# Improving a Helical Minibinder Against a Bacterial Glutaredoxin

The target is a bacterial glutaredoxin.

Target sequence: MQVLSYGTSWCAQTQLLRRLLDRLGVPYRYVDLETHPEVHPTLRFLTGGRLSHPVVYVGGEVLVEPTPAELERALWRRGYLWW

Starting binder, the first parent: QSLEEVFEYTRAFAEKYAEIAEKRQRGEADEENTEEVEEKIEIAIELAKMNADMARRAGDEENYRLFMDLIRRLSA

The predicted pose of the binder on its target:
Amino acid sequence: MQVLSYGTSWCAQTQLLRRLLDRLGVPYRYVDLETHPEVHPTLRFLTGGRLSHPVVYVGGEVLVEPTPAELERALWRRGYLWW
Amino acid sequence: QSLEEVFEYTRAFAEKYAEIAEKRQRGEADEENTEEVEEKIEIAIELAKMNADMARRAGDEENYRLFMDLIRRLSA
Repeated sequence: MQVLSYGTSWCAQTQLLRRLLDRLGVPYRYVDLETHPEVHPTLRFLTGGRLSHPVVYVGGEVLVEPTPAELERALWRRGYLWW
Repeated sequence: QSLEEVFEYTRAFAEKYAEIAEKRQRGEADEENTEEVEEKIEIAIELAKMNADMARRAGDEENYRLFMDLIRRLSA
């Protein structure tokens, strides 16, 4: 399934995780929270009520504010990385 | 915000874009803002997938079936 990156253009951690996905060759969709309010209720529920970001959705697993290592590990677990 | 309120909000959004997607499939769509509409349809699909999973985990079979149907309509 698809990987989704939720965040904002001014958030450095959002952009660092996007660069990681680009470097790993993992296709993903970026959804900017400031221009897509339609995602707020779902994300607020999934993040415990505060609309925390960045959030990365990896094949059914929701990662809230993951470190690069946590994201890479989840990508391996979910079968998104070759080898 | 309650899970049911989240389902209601997401359903309204996804139903709007399911209808738009169906009109586009029939060749009845306006050609205005095609890129924006396509993006919204794709976002609606992903929101519906997340809400279907939330419904399944909550044991809400009615909402699960509803969101699975919306995914089909949006993806047609």

Every structure here is a computed model, and every binding change is judged from a structure prediction model's confidence in the interface, not from a lab experiment.

## Binder helices facing R29, H36 and P41 to F45

The first variant is V6R/E42D. In the parent, V6 on the binder's first helix packs against the target's P41, T42 and F45, while E42 on the second helix packs on the target's R29 and forms a salt bridge with it. With V6R/E42D, the overall complex is predicted to be far more loosely bound, so the parent stays. The model no longer places either new side chain confidently, leaving no contacts to interpret. A likely factor is the charged arginine replacing a small hydrophobic residue beside P41 and F45, though E42D may contribute.

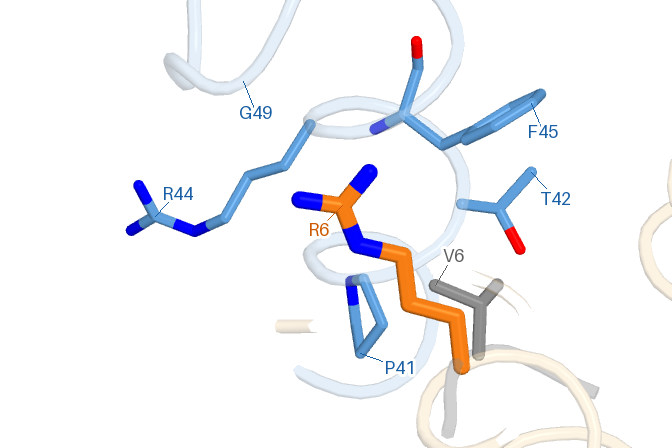
V6R near target residues P41, T42, R44, F45 and G49, with the old side chain in gray, the new one in orange and the target in blue. Only one of the repeated predictions is pictured each time, with dashes for its possible hydrogen bonds; the text follows the consensus of the predictions, so the two can differ.

Next comes E39N/E42W, both on the second helix. E39 hydrogen-bonds to the target's H36, and E42 has its salt bridge with R29. In our computational screen, E39N/E42W is predicted to leave binding about unchanged, and the parent is kept. N39 has only a faint contact with R29, but W42 packs on the target's L4, R29 and V31. The broad aromatic surface may make up for the lost charge pairing.

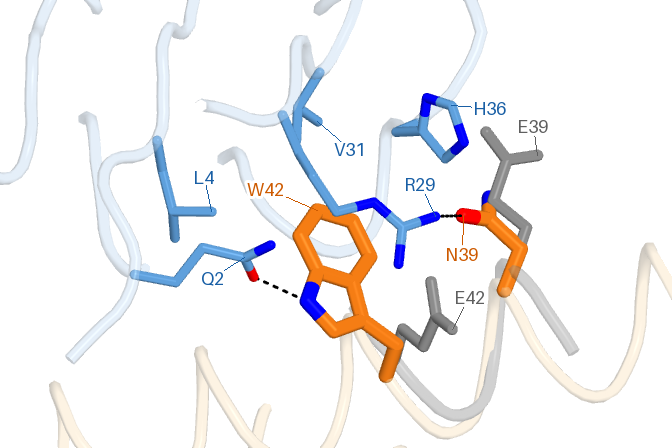
E39N and E42W beside target residues Q2, L4, R29, V31 and H36.

T10H/E39Y changes two residues that hydrogen-bond to the target: T10, on the first helix, to T42, and E39 to H36. Predicted binding after T10H/E39Y is far worse than that of the parent, which remains in place. Neither new side chain settles into a reliable position. Both replacements are bulky rings, so poor fit is a plausible cause, but the pair cannot say which one matters more.

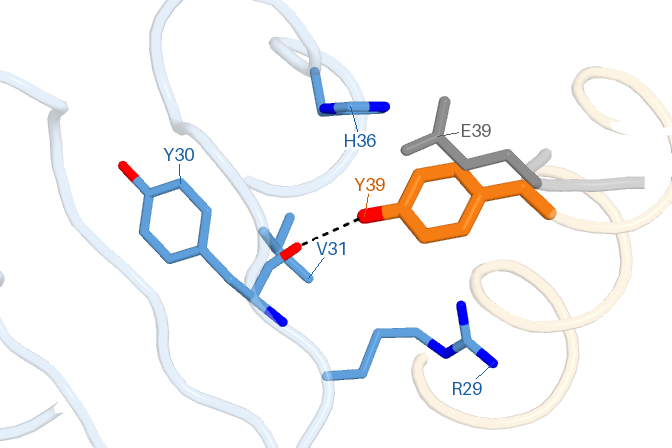
E39Y beside target residues R29, Y30, V31 and H36.

## Around Y9 on the first helix

Y9S/V37I pairs a contact residue with a quiet one. Y9 packs on the target's E38 and P41; V37, on the second helix, has no steady target contact. So, the Y9S/V37I variant versus the parent: the two are predicted to bind about the same, and neither mutation is carried forward. S9 still packs on P41 but gives up E38, and I37 remains without a steady contact. The tyrosine's extra bulk may add little here.

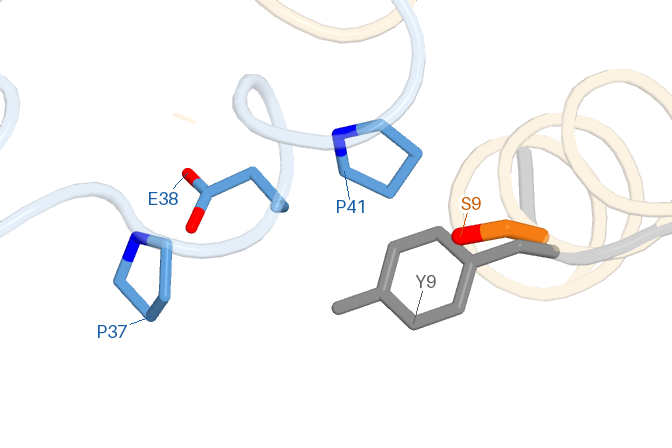
Y9S near target residues P37, E38 and P41.

Y9N/F13A trims two aromatic rings on the same helix. Y9 touches E38 and P41, and F13 packs on E38. Per the model, binding after Y9N/F13A, relative to the parent, moves noticeably neither up nor down, so the parent stands. N9 keeps P41, while A13 makes only slight contact with E38. Elsewhere, the binder's K40 gains packing and a hydrogen bond with H36, plus a side-chain hydrogen bond to the backbone of T35. Those polar contacts may offset the lost aromatic packing.

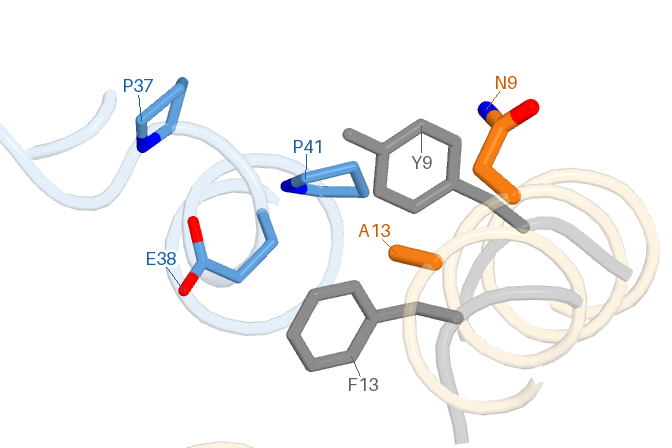
Y9N and F13A near target residues P37, E38 and P41.

Y9V/L47Y combines the Y9 position with L47, a second-helix leucine that packs on the target's E38, V39 and T42. With Y9V/L47Y, the overall complex is predicted to be much more loosely bound, and the parent is retained. V9 still packs on P41. Y47 even gains packing and a hydrogen bond with the target's Y6, but the binder's M50 loses its packing on T42. The larger, more polar tyrosine may disturb the packing around it, so a new hydrogen bond need not mean a better interface.

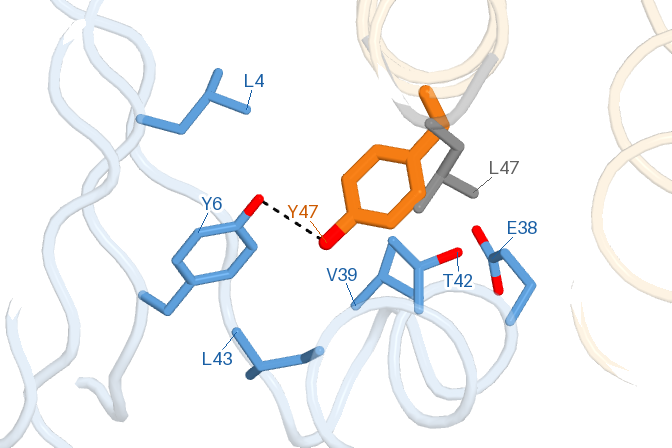
L47Y near target residues L4, Y6, E38, V39, T42 and L43.

Y9A/E39L shortens Y9, which packs on E38 and P41, and makes E39, the hydrogen-bond partner of H36, greasy. In our computational screen, Y9A/E39L is predicted to weaken binding, and the parent stays. A9 keeps P41, and L39 packs on R29. The binder's Q1, E46 and M50 pick up packing, yet L47 loses E38. One possible reason is that leucine offers no polar group to the basic R29 and H36.

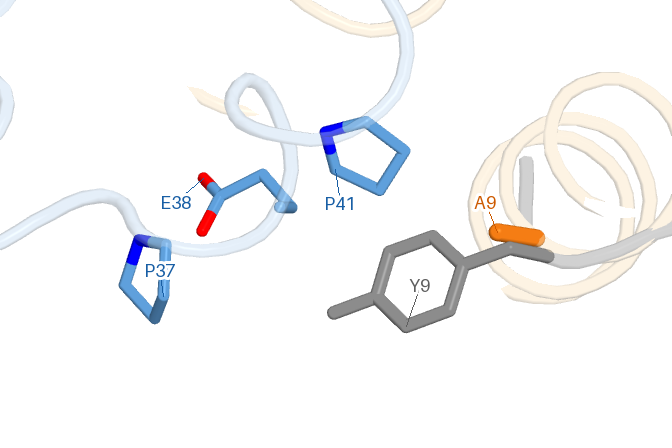
Y9A near target residues P37, E38 and P41.

## The polar edge and the binder's leading loop

Q1D/E39D adds a negative charge in the loop before the first helix, where Q1 only grazes the target's P41, R44 and F45, and shortens E39, which hydrogen-bonds to H36. Predicted binding after Q1D/E39D is on par with that of the parent, which is kept. D1 still only grazes its neighbors. D39 keeps the hydrogen bond to H36 and adds a salt bridge with R29, as an acid can beside a basic residue, though without a visible predicted gain.

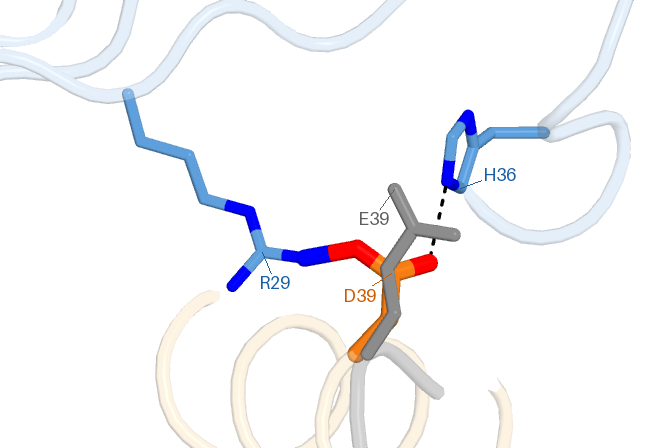
E39D beside target residues R29 and H36.

Q1S/N51Q revisits that loop and also lengthens N51, a second-helix residue hydrogen-bonded to the target's T42. So, the Q1S/N51Q variant versus the parent: the variant is predicted to bind far more weakly, and the parent holds. S1 now brushes only F45, Q51 has no steady target contact, and the binder's T10 also loses its hydrogen bond to T42. Asparagine and glutamine share the same polar group, so the extra length may be what fits poorly.

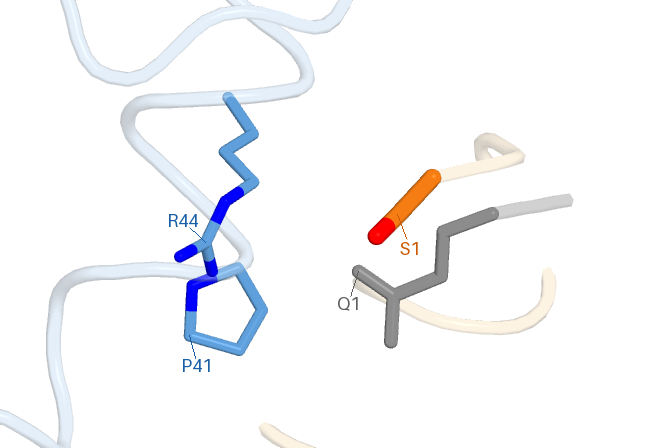
Q1S near target residues P41 and R44.

F13R/E39L puts a positive charge where F13 packs on E38, and leucine where E39 hydrogen-bonds to H36. Per the model, binding after F13R/E39L, relative to the parent, moves downward, so neither mutation is kept. R13 still packs on E38, and L39 packs on H36. E39L has now accompanied a predicted loss with two different partners, which fits a preference for a polar side chain here, although F13R could share the blame.

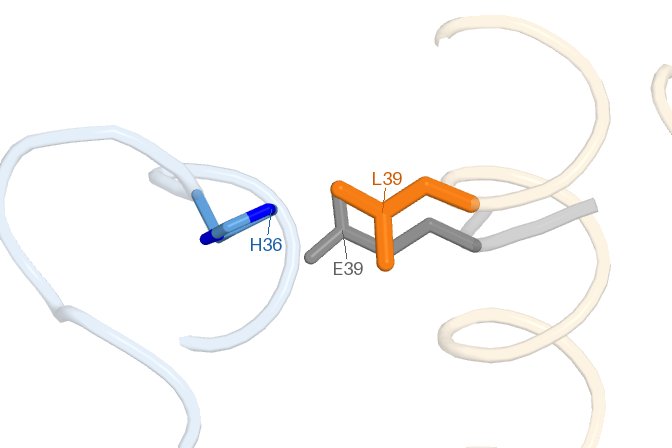
E39L beside target residue H36.

Y9A/I41R brings back the alanine at Y9, which packs on E38 and P41, alongside a change at I41, a second-helix residue with no steady target contact. With Y9A/I41R, the overall complex is predicted to be about as tightly bound as before, and the parent stays. A9 packs on P41, and R41 has no steady contact. Y9A therefore looks tolerable, which shifts suspicion for the earlier Y9A/E39L result toward E39L.

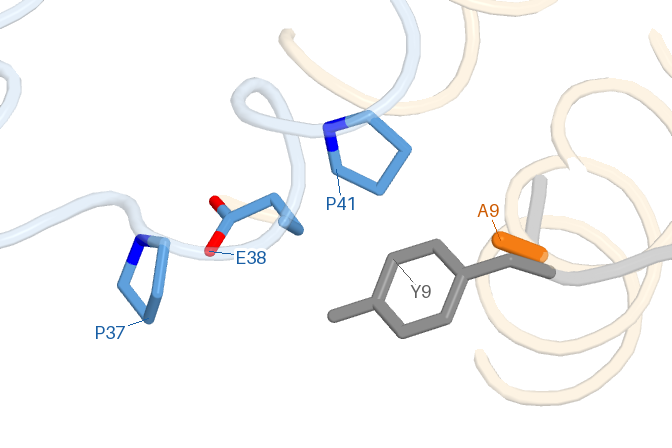
Y9A near target residues P37, E38 and P41, here from the variant that also carries I41R.

## The second helix beside L4, Y6, R29 and Y57

E46N/K49E changes two second-helix residues. E46 packs on the target's L4, while K49 has no steady target contact. In our computational screen, E46N/K49E is predicted to strengthen binding, and it becomes the new parent. N46 packs on L4 and Y57 and hydrogen-bonds to Y6; E49 packs on and hydrogen-bonds to Y57. M50 also gains packing on L46 and V62, though L47 loses E38. Polar groups able to pair with the target's tyrosines may explain the gain, but the two mutations are not separated.

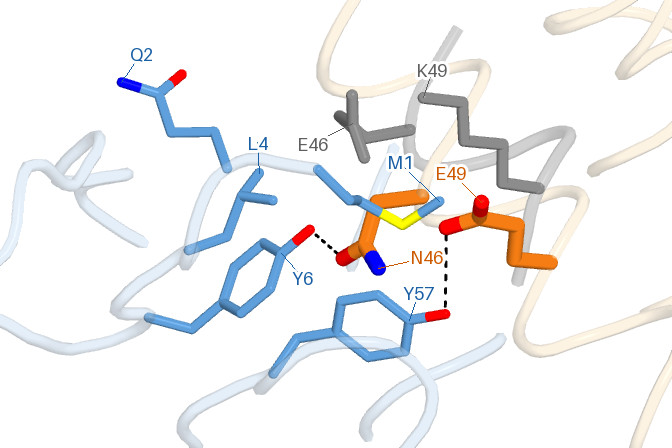
E46N and K49E near target residues M1, Q2, L4, Y6 and Y57.

Y9F/L47F starts from that new parent, where Y9 packs on E38 and P41, and L47 on V39 and T42. Predicted binding after Y9F/L47F is far worse than that of the parent, which is unchanged. F9 keeps both of its contacts, and F47 adds Y6 and L43. Meanwhile I43 loses H36 and M50 loses L46. As with tyrosine, an aromatic ring at position 47 may be too large, gaining contacts of its own while upsetting its neighbors.

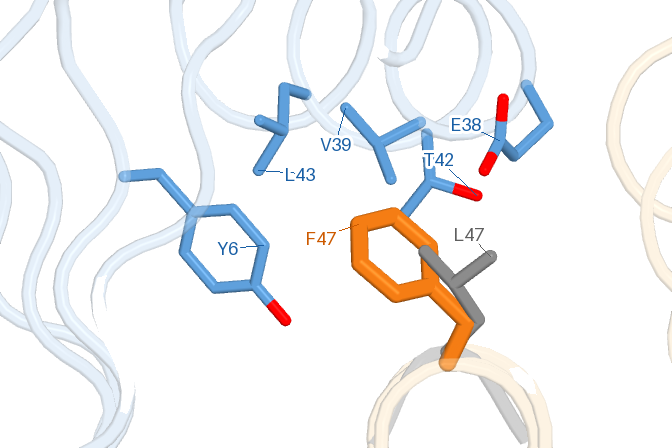
L47F near target residues Y6, E38, V39, T42 and L43.

E42I/E49N removes two acids from the second helix: E42, which packs on and forms a salt bridge with R29, and E49, which packs on and hydrogen-bonds to Y57. So, the E42I/E49N variant versus the parent: the variant is predicted to bind tighter, and both mutations are carried forward. I42 still packs on R29, but N49 only lightly touches M1 and Y57. The listed contacts do not explain the gain. They suggest only that the salt bridge at position 42 is not essential.

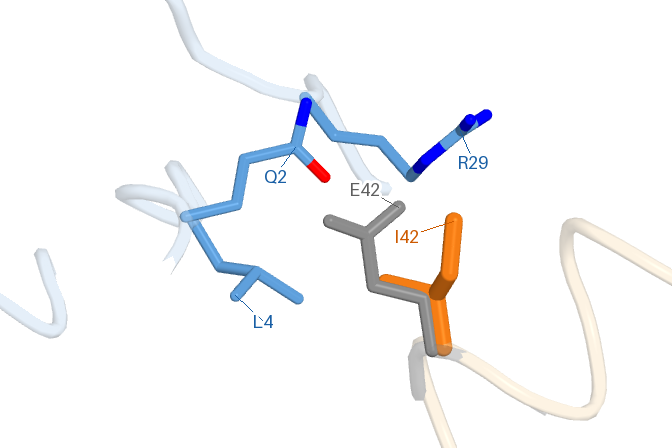
E42I near target residues Q2, L4 and R29.

## The hydrophobic contacts and their rim

Q1Y/V6S, built on the new parent, enlarges Q1, which lightly touches P41 and F45, and makes V6, packed on P41, polar. Per the model, binding after Q1Y/V6S, relative to the parent, moves sharply downward, so the parent stays. Y1 packs on R44 and S6 hydrogen-bonds to T42, but Y9 loses E38 and M50 loses L46. Losing hydrophobic surface at V6 is a plausible cause, though Q1Y is not ruled out.

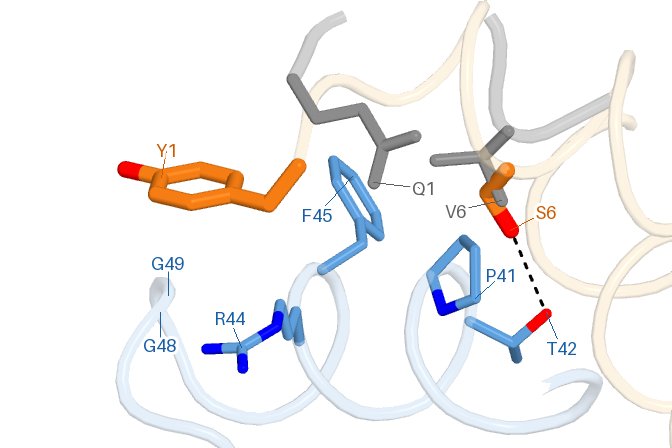
Q1Y and V6S near target residues P41, T42, R44, F45, G48 and G49.

L3I/M50F reshapes two hydrophobic residues. L3, on the first helix, packs on F45; M50, on the second, packs on Y6, T42, L43, L46, Y57 and V62. With L3I/M50F, the overall complex is predicted to be more loosely bound, and the parent is kept. I3 still packs on F45, and F50 keeps every neighbor except L43. The rigid ring may fit this crowded pocket less well than flexible methionine, but L3I could also contribute.

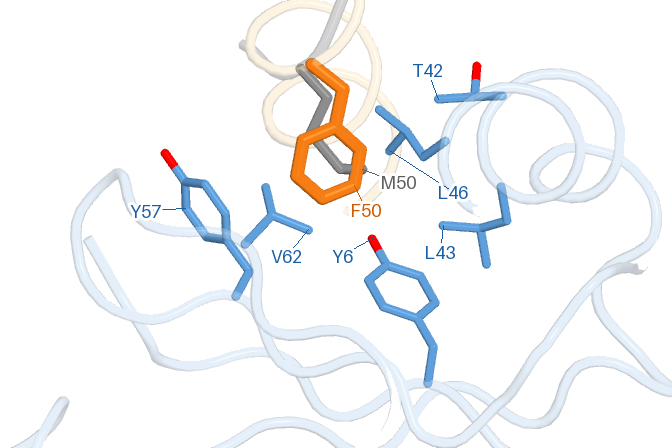
M50F near target residues Y6, T42, L43, L46, Y57 and V62.

F13Y/K40M adds a hydroxyl to F13, which packs on E38, and removes the charge of K40, which forms a salt bridge with E38. In our computational screen, F13Y/K40M is predicted to leave binding about unchanged, so the parent stays. Y13 still packs on E38, and M40 packs on H36 instead, while E39 loses its hydrogen bond to H36. These edge contacts may each contribute little.

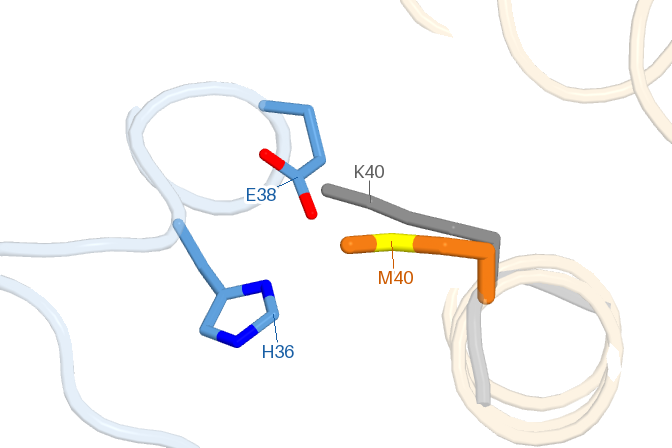
K40M beside target residues H36 and E38.

Y9P/K40M repeats the methionine, again removing the salt bridge with E38, and puts proline at Y9, which packs on E38 and P41. Predicted binding after Y9P/K40M is on par with that of the parent, which is retained. P9 packs on P41, M40 barely reaches H36 and E38, and E39 again loses H36, while V6 gains F45. That hydrophobic gain may help offset the polar losses.

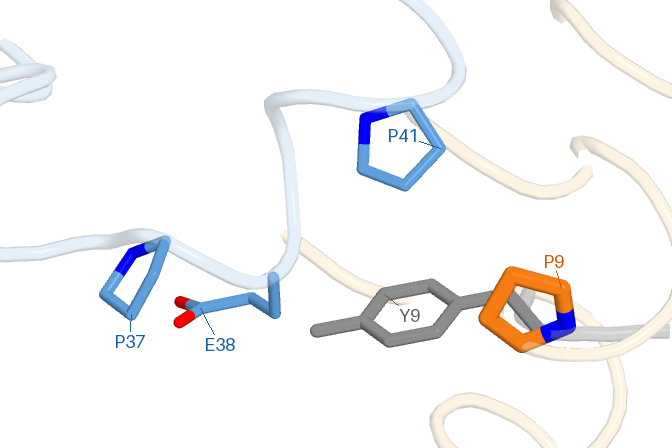
Y9P near target residues P37, E38 and P41.

V6L/F13M swaps hydrophobic residues on the first helix: V6, packed on P41, and F13, packed on E38. So, the V6L/F13M variant versus the parent: the variant is predicted to bind more weakly, and the parent remains. L6 reaches P41, T42 and F45, but M13 has no steady contact, and T10 loses its hydrogen bond to T42. Those losses may outweigh the extra packing at position 6.

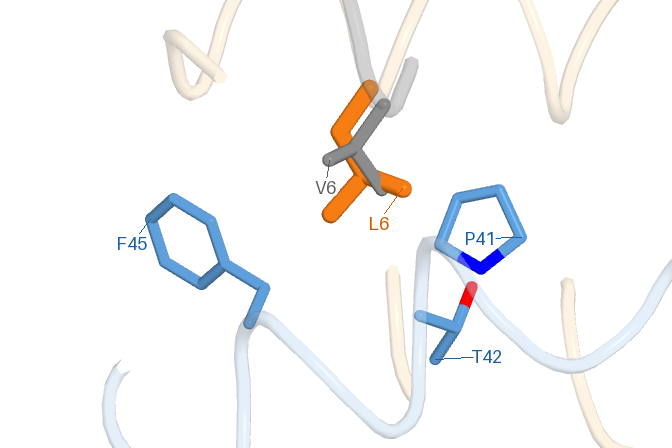
V6L near target residues P41, T42 and F45.

## The best design and what this target wants

The overall best is the E42I/E49N variant, which also retains E46N. Relative to the starting binder it carries E42I, E46N and K49N, and it is predicted to bind far better.

Best design: QSLEEVFEYTRAFAEKYAEIAEKRQRGEADEENTEEVEEKIIIAINLANMNADMARRAGDEENYRLFMDLIRRLSA

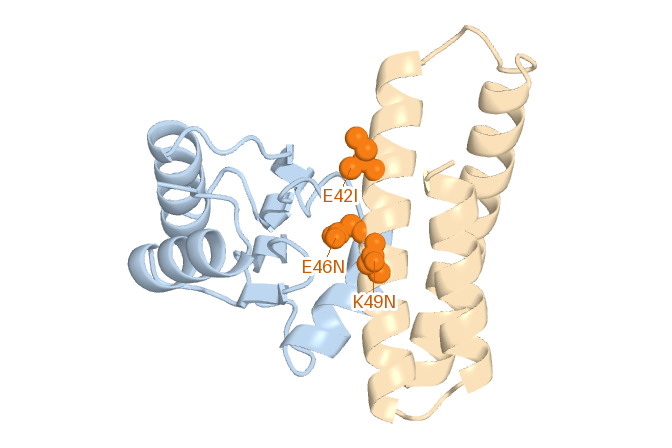
The whole final complex, with the target in pale blue, the binder in pale orange and the side chains that differ from the start as orange spheres.

The predictions favor a hydrophobic center. L3 and M54 pack on F45, V6 on P41, L47 on V39 and T42, and M50 on a wider group that includes Y6, L46 and Y57. Keep V6 small and hydrophobic: arginine, serine and leucine all accompany losses. Avoid aromatic rings at L47, and be wary of one at M50.

Around that center, polar residues of the right size appear to matter. T10 and N51 both hydrogen-bond to T42, and the variants that replace them fare much worse, though never in isolation. Asparagine at position 46 suits L4, Y6 and Y57. At E39, facing R29 and H36, aspartate and asparagine are tolerated, while leucine and tyrosine accompany losses.

Other positions leave more freedom. Y9 accepts several smaller residues, K40 accepts methionine, and position 42 can trade its charge for hydrophobic packing on R29. F13 is less clear, since its results vary with the replacement and its partner. Overall, the predictions favor protecting the hydrophobic center and its T42 hydrogen bonds first, then adjusting the second helix near Y6, R29 and Y57.